A methionine on a loop is the landmark of our site, with side chains from both of the binder's interface helices gathered around it. It belongs to 8-oxo-dGTP diphosphatase from Alphaproteobacteria, the target of an 81-residue minibinder. Every structure and every effect on binding here is computed, and none is measured.

Here is the target: MASKKQIVASALIPDSLGRIFVQKRTMTRRLFPGCWDLVGGHVDEGEDVLAALNREIEEETGWKLRTIIEELTVKPWSINGTEYEERQFIVTVDGELERPSLETAKVSEVLWVDRTNIERLKENREPGDQFIYDSVLEALDRLEKVAPR

And here is the starting binder: RRRARRGGSAADDDADDKYPDVDLDDPAVLRHWARNILRIQAANAGRPASPEFREAMRELLELLRDRFGNDPEALRAFLAQ

Computed backbone of the complex, before any changes:
Amino acid sequence: MASKKQIVASALIPDSLGRIFVQKRTMTRRLFPGCWDLVGGHVDEGEDVLAALNREIEEETGWKLRTIIEELTVKPWSINGTEYEERQFIVTVDGELERPSLETAKVSEVLWVDRTNIERLKENREPGDQFIYDSVLEALDRLEKVAPR
Amino acid sequence: RRRARRGGSAADDDADDKYPDVDLDDPAVLRHWARNILRIQAANAGRPASPEFREAMRELLELLRDRFGNDPEALRAFLAQ
């Protein structure tokens, strides 16, 4: 019998050059230690997904959710018998993008990703695990379509 | 920095905010974390370890010693799964 499905909300946050913000999980994180990850977090039962997303954006970066540009495809995944559904949103935020207020106990490094460095999103993940790579690639593809020039 | 908490109770400061039900007391979670740390160590053999990697390894070894310190065969079987 499958475990109860958990909901995660994640933000694809572009800068003025269309690069996507990612954070590297510290080695002490229990899942995906040392891996690149999106800003986001767990959506509690009964909690509004966008309210959870804004809370996590502020907590992890000090920025505030401003607008939703687009929701990406909903992405199921599982680990250790627990099933997750990840809701991913390309968003704009208010705040100084060059000066996030990082949770240094949880995040060791940040990166702005474009097509020239997207392969880095596979670092430290199990072979064949492209979840973050695929998520950011989808966002880059969507952003190129809304900026035709 | 303040984190909004539903229900008002203090969260475990070491809990993963994205995966709040994940706890190292669960053997499957500990095994997963141990395997990842060891895999990353093997993949980076010959390179200087970062301070945060050294801390993670220290924590892992302490947890394994606390849980399996009097039963080396159980530890070996645990890691082999």
């Amino acid at each position: 019998m499958a475990s109860k499905k958990q909901i995660v909300a994640s933000a694809l946050i572009p800068d003025s050059l269309g690069r996507i913000f990612v954070q590297k999980r510290t080695m002490t994180r229990r899942l995906f230690p040392g891996c690149w990850d999106l800003v986001g977090g767990h959506v509690d039962e009964g909690e509004d997904v966008l309210a959870a997303l804004n809370r996590e954006i502020e907590e992890e970066t000090g920025w505030k959710l401003r607008t939703i540009i687009e929701e990406l495809t909903v992405k199921p995944w599982s680990i250790n018998g627990t099933e997750y559904e990840e809701r991913q949103f390309i968003v704009t935020v208010d705040g100084e993008l060059e000066r996030p207020s990082l949770e240094t106990a949880k995040v060791s490094e940040v990166l702005w990703v474009d097509r020239t460095n997207i392969e880095r999103l596979k670092e430290n993940r199990e072979p064949g695990d492209q979840f973050i790579y695929d998520s950011v690639l989808e966002a880059l593809d969507r952003l190129e379509k809304v900026a035709p020039r | 920095r303040r984190r909004a908490r539903r229900g008002g109770s203090a969260a475990d400061d070491d809990a993963d905010d994205k995966y709040p039900d994940v706890d190292l007391d669960d053997p499957a979670v500990l095994r997963h974390w141990a395997r990842n740390i060891l895999r990353i160590q093997a993949a980076n053999a010959g390179r200087p370890a970062s301070p945060e990697f050294r801390e993670a390894m220290r924590e892992l070894l302490e947890l394994l010693r606390d849980r399996f310190g009097n039963d080396p065969e159980a530890l070996r079987a645990f890691l082999a799964q």

The binder's long opening loop places Lys18 beside the target's Asp37, while its helices meet the target loop carrying that methionine, Met27. Each mutant is made from the running best, initially this design.

## Shifting loop charges

We begin with D16N, D21K, V22N and R39Q. Asp16 forms salt bridges with the target's Arg25 and Arg29, Asp21 grazes its Gln6, and Val22 rests on its Arg30 and Leu31. Arg39 hydrogen-bonds to the target backbone at Asn124.

The predicted interaction loses a great deal of strength against the running best. No reliable pose emerges, so we can only suspect the loss of those polar links.

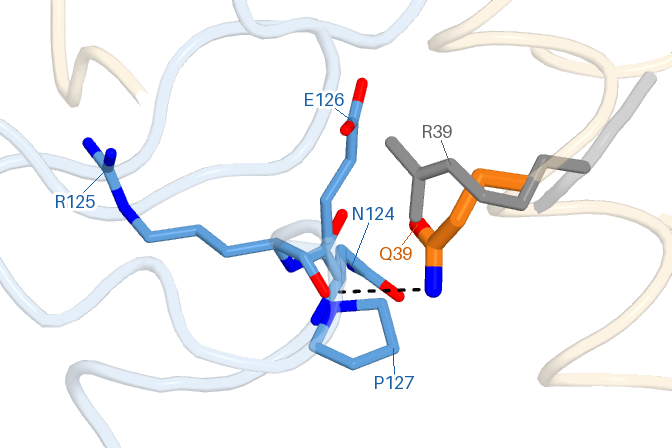
R39Q, with the old side chain gray and the new one orange, beside target Asn124, Arg125 and Glu126 in blue. The close-ups each come from a single predicted structure, whose polar contacts are dashed; the text goes by what most predictions agree on, which may be fewer bonds.

## The chain's tip

Next come R1E and A15G, where neither original residue holds a steady contact. We'd expect binding on par with the running best's. Gly15 only brushes the target's Arg29 and Lys106, and Glu1 stays free, so both positions seem peripheral. We keep neither mutation.

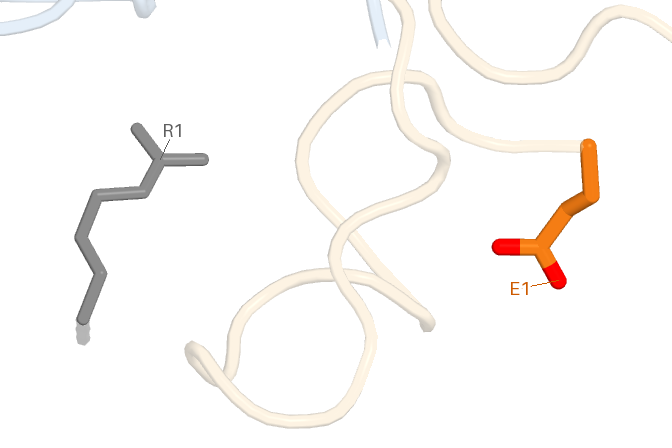
R1E, with the old binder overlaid on the new pose and no target residue near enough to draw.

## Positions 3, 16 and 18

Now take R3K, D16L and K18Y. Arg3 skims the target's Glu59, Asp16 pairs with its arginines, and Lys18 bridges to its Asp37 while bonding to its Leu38 backbone.

Interaction is predicted to be disfavoured, and the pose is uncertain. Neither leucine nor tyrosine can make a salt bridge, which plausibly explains the decline.

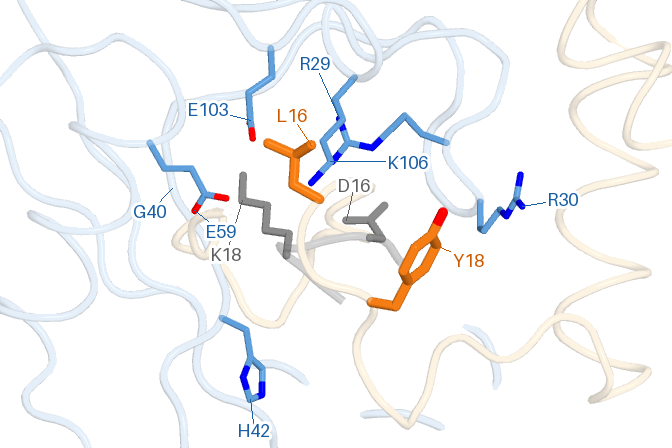
K18Y and D16L, overlaid on the earlier pose, with target Arg29, Gly40 and His42.

## Tryptophan at 17

This mutant combines A4N, D17W, H32T and R39D. Ala4 grazes the target's Arg55, Asp17 pairs with its Lys106, His32 lies against its Leu31 and Ile79, and Arg39 against its Glu126.

As a result, much predicted affinity is lost. Without a dependable pose, we might suspect tryptophan's bulk, or the new acid near the target's Glu126.

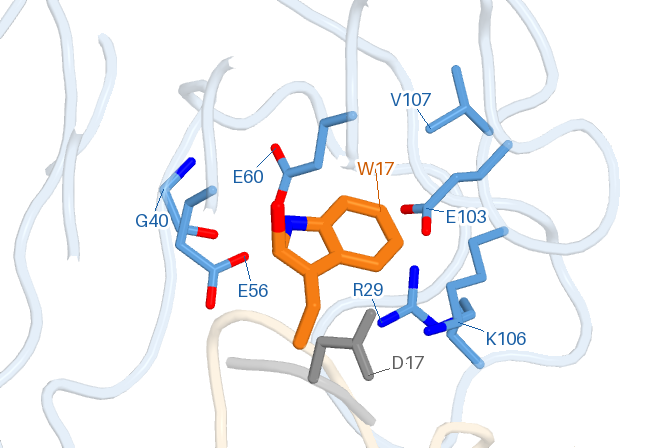
D17W among target Glu56, Glu60 and Lys106.

## Across loop and helices

Consider Y19I, A28L, V29H and E52I. Tyr19 nestles among the target's Leu31, Phe32, Trp77 and Tyr84. Ala28 and Val29 skim its Asn80, and Glu52 leans on its Met27.

Modelled affinity is sharply lowered, and no pose is convincing. Isoleucine may fill that aromatic patch poorly, though any of these mutations could contribute.

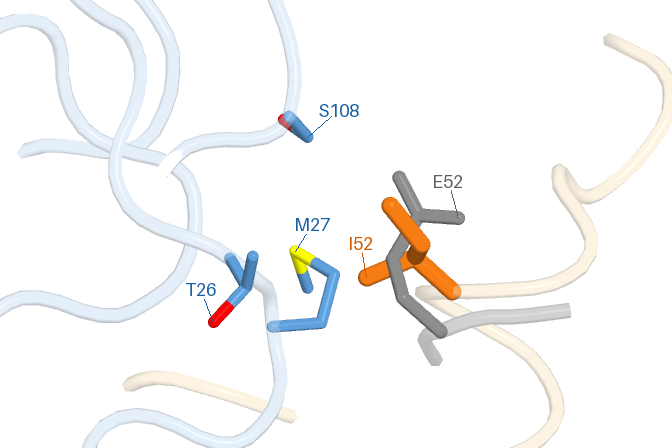
E52I beside target Thr26, Met27 and Ser108.

## Aspartate at 28

R3Y, A4S and A28D replace residues that lightly touch the target's Glu59, Arg55 and Asn80, respectively. The computed interaction keeps the strength of the running best.

Asp28 now sits against the target's Asn80, but binder Trp33 loses its bond to the target's Met27 backbone. Perhaps these changes cancel, and we carry nothing forward.

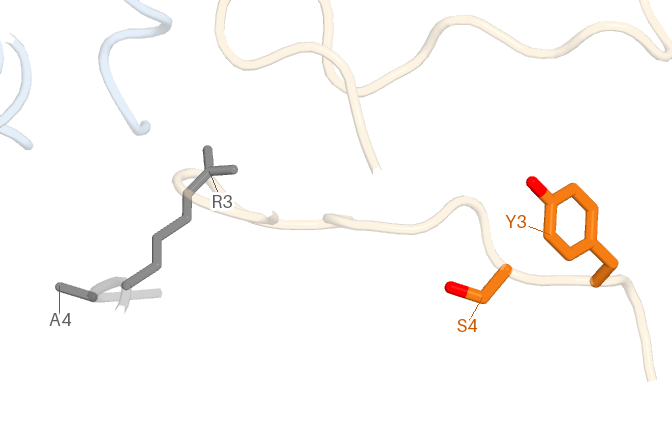
R3Y and A4S, with the old binder overlaid on the new pose and no target residue within drawing range.

## Positions 3 and 17

Here R3Y joins D17S. Arg3 hardly meets the target, while Asp17 pairs with its Lys106 but sits near its like-charged Glu56 and Glu103.

We'd expect binding to match the running best's, so neither is kept. Ser17 hydrogen-bonds to the target's Glu60 and the backbone of its Gly40 and His42. Those gains may be offset by losing the salt bridge and, again, binder Trp33's bond to target Met27.

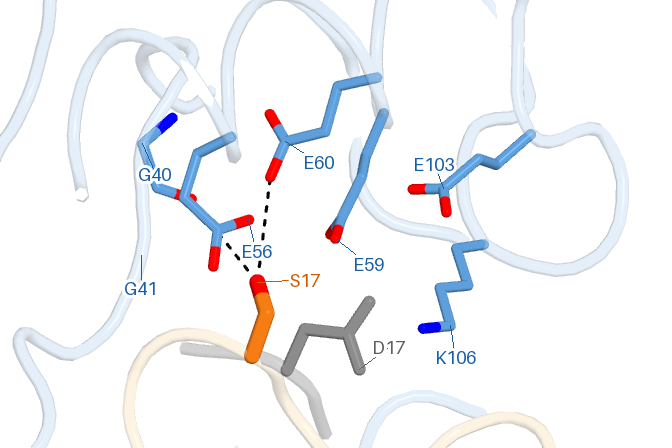
D17S near target Gly40, Glu60 and Lys106.

## An arginine and two aromatics

Next are R6L, Y19I and W33F. Arg6 pairs with the target's Asp44, Tyr19 occupies its aromatic patch, and Trp33 bonds to its backbone at Met27 and Arg29.

Interaction is predicted to be disfavoured, with no settled pose. Phenylalanine lacks tryptophan's hydrogen-bond donor, and Ile19 is again a suspect, but neither is tested alone.

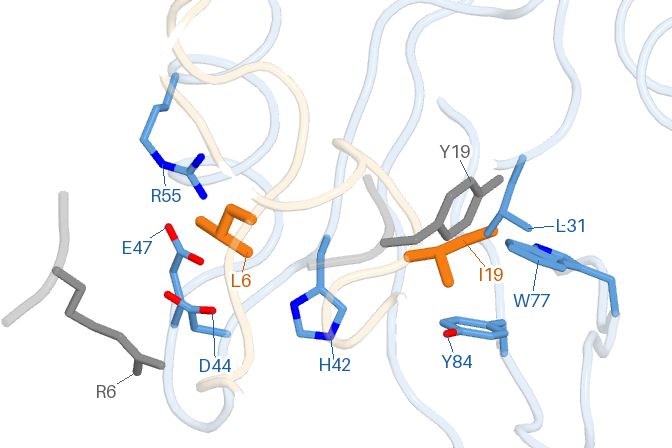
Y19I and R6L with target Leu31, Asp44, Trp77 and Tyr84.

## A mutation in each helix

We turn to I40K and E59S. Ile40 covers the target's Met27 and Asn124, and the binder's Glu59 forms a salt bridge with target Arg30.

A great deal of computed affinity is lost, with no trustworthy pose. Putting a charge against methionine could be costly, as could removing the bridge.

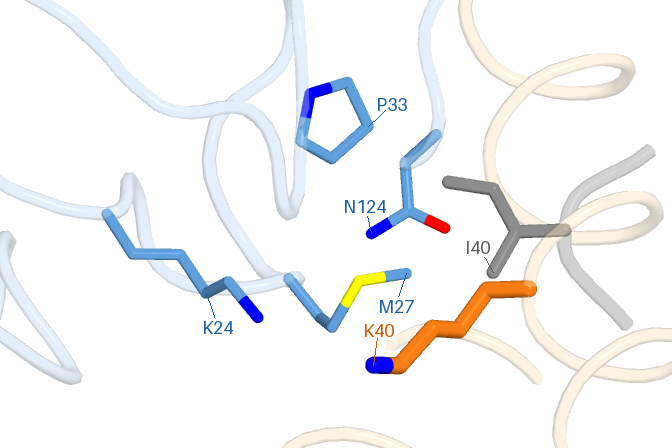
I40K beside target Met27, Pro33 and Asn124.

## Positions 17 and 36

Consider D17N and N36I, which alter the aspartate paired with the target's Lys106 and the asparagine resting on its Pro33.

Predicted affinity is steeply lowered, and the binder's placement becomes doubtful. Serine has already removed the charge at 17 without apparent harm, so suspicion leans toward the branched, nonpolar Ile36, although Asn17 isn't cleared.

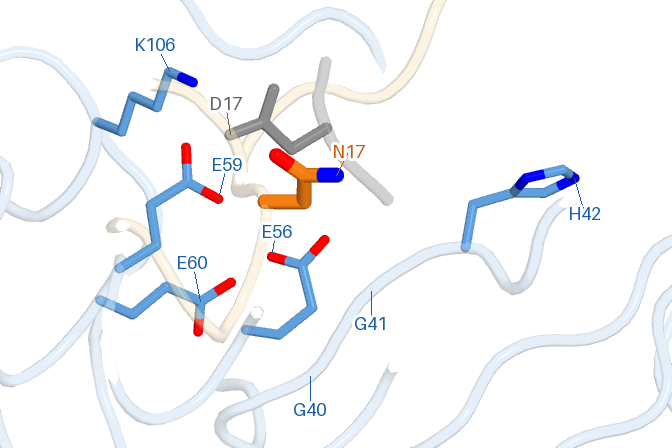
D17N, overlaid on the earlier pose, with target His42, Glu60 and Lys106.

## Reversing the charge at 18

Now come K18E, R39Y and F53K. Lys18 pairs with the target's Asp37, Arg39 bonds to its Asn124 backbone, and Phe53 presses on its Met27.

The modelled interaction loses much of its strength, leaving no clear pose. Glu18 would probably repel the target's Asp37, and lysine is an unlikely substitute for a nonpolar ring.

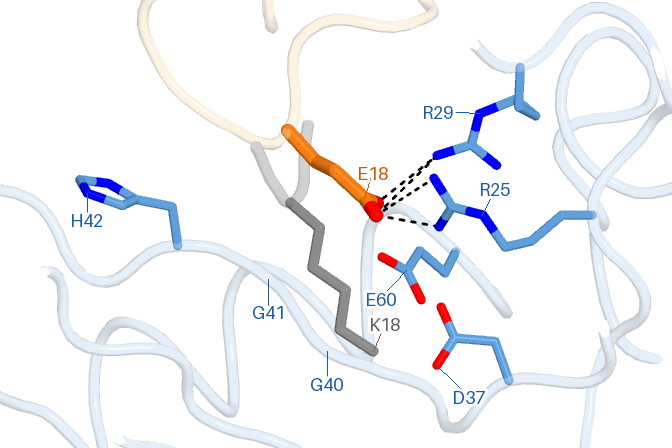
K18E with target Asp37, Gly40 and Glu60.

## Shortening two glutamates

Take E52D and E55A. Glu52 leans on the target's Met27, while Glu55 has no lasting contact. We'd expect far stronger binding, and this mutant becomes the running best.

Asp52 nestles against the target's Thr26 and Met27, hydrogen-bonding to the latter's backbone. Ala55 brushes target Thr28, and binder Arg39 adds a bond to the target's Arg125 backbone. The shorter acid probably fits this loop better, although the two mutations share the credit.

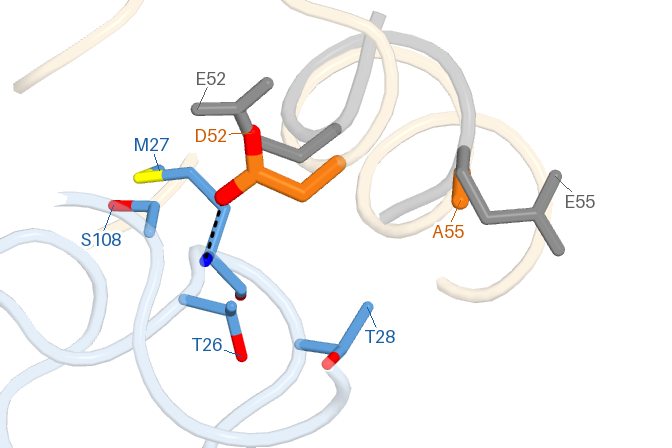
E52D and E55A beside target Thr26, Met27 and Thr28.

## Moving arginines

In R5L, R39L and A56R, the original Arg5 is free, Arg39 bonds to the target's Asn124 and Arg125 backbone, and Ala56 lies against its Met27 and Thr28.

Interaction is predicted to be strongly disfavoured, and the pose is unresolved. Leucine cannot make those bonds, and Arg56 may crowd the target's loop.

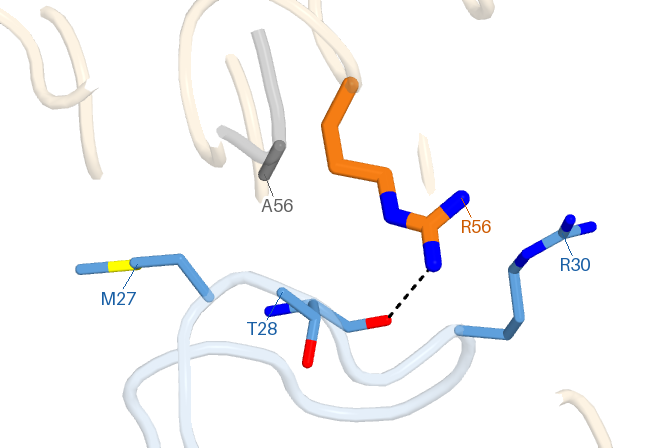
A56R beside target Met27, Thr28 and Arg30.

## Methionine at 53

Here we have A4R, F53M and A55E. Ala4 has no steady partner, Phe53 presses on the target's Met27, and Ala55 grazes its Thr28. Predicted affinity is gained, and all three enter the running best.

Met53 keeps that methionine contact, the restored Glu55 rests on target Thr28, and Arg4 stays free. Binder Asn36 also gains a hydrogen bond to target Glu126. Flexible side chains may mould to this loop more closely.

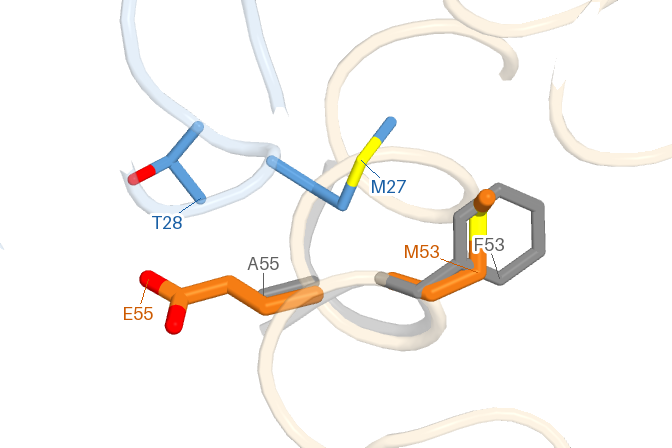
F53M and A55E with target Met27 and Thr28.

## Along the opening loop

Consider R5L, D14E, D17S and D23S. Only Asp17 holds steady contacts, now bridging to the target's Arg29 and Lys106 and bonding to its His42 backbone, but amid its Glu56, Glu59, Glu60 and Glu103.

Modelled affinity is raised, and we carry all four forward. Ser17 keeps the backbone bond and adds one to target Glu60, Glu14 skims target Lys106, and binder Tyr19 reaches target Arg25. Relieving repulsion may help, but D17S brought no gain alongside R3Y, so its companions or the changed background probably matter.

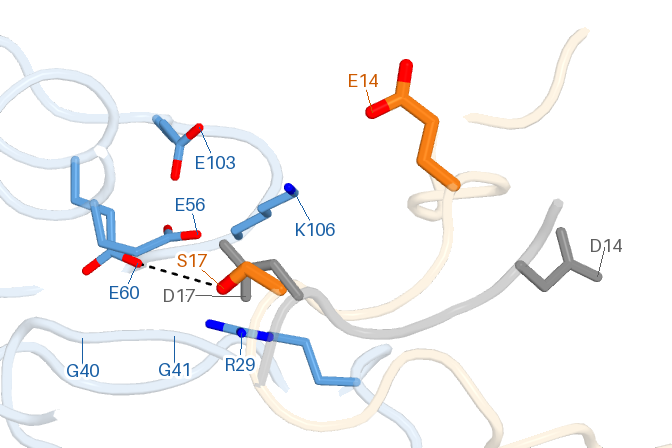
D17S and D14E with target Arg29, Glu60 and Lys106.

## Lysine at 17

S17K, R39M and D52N replace residues that hydrogen-bond to the target's Glu60, its Asn124 and Arg125 backbone, and its Met27 backbone, respectively. The computed interaction loses much strength against the running best.

Lys17 bridges to the target's Glu59 but gives up serine's bonds and approaches its like-charged Lys106. Met39 merely rests on target Asn124. Since Asn52 preserves its contacts, the likelier causes lie at 17 and 39.

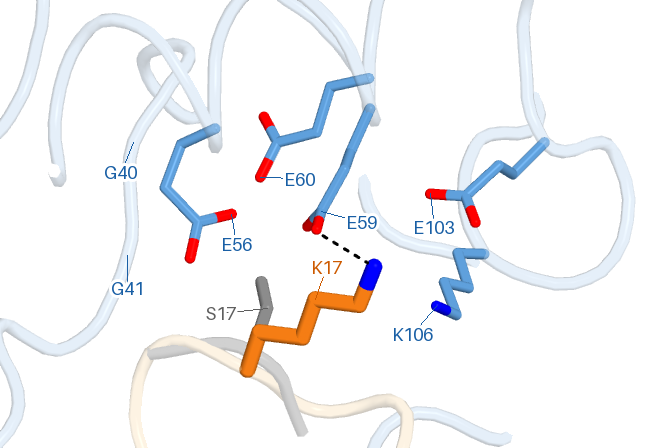
S17K among target Glu59, Glu60 and Lys106.

## Along the first helix

Now take A28R, N36L and R39E. Ala28 sits on the target's Asn80, Asn36 meets its Pro33 and Glu126, and Arg39 holds its backbone. We'd expect far weaker binding than the running best's.

Arg28 and Glu39 find no steady partner, and Leu36 retains only target Pro33. Binder His32 now touches target Glu126, apparently too little to repay the lost hydrogen bonds.

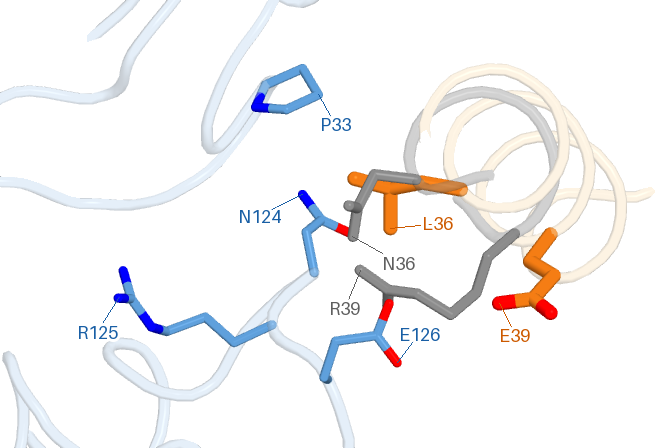
N36L and R39E with target Pro33, Asn124 and Glu126.

## What this target wants

Our best design carries A4R, R5L, D14E, D17S, D23S, E52D and F53M. It is predicted to bind far better than the start, through a confidently modelled interface.

Here is its sequence: RRRRLRGGSAADDEADSKYPDVSLDDPAVLRHWARNILRIQAANAGRPASPDMREAMRELLELLRDRFGNDPEALRAFLAQ

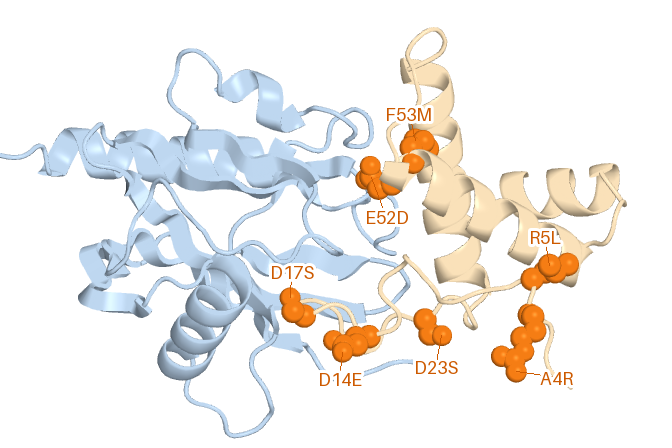
The whole final complex, with the target pale blue, the binder pale orange and side chains that differ from the start as orange spheres.

The predictions favour surrounding the target's Met27 with nonpolar binder residues, namely Ile37, Ile40, Met53 and a small Ala56, while Trp33 and a short Asp52 bond to its backbone. In the binder's loop, they favour an acid at 16 for the target's arginines, a small polar serine at 17, lysine at 18 for its Asp37, and tyrosine at 19 for its aromatic patch. Binder Asn36 and Arg39 hold the target's stretch from Asn124 to Glu126, and binder Glu59 pairs with its Arg30.

The predictions discourage replacing Arg39, since every mutant that does so fares far worse. They also discourage large side chains at 17 or 56, and lysine against the target's Met27. Because mutations always arrive in company here, each of these preferences remains an inference.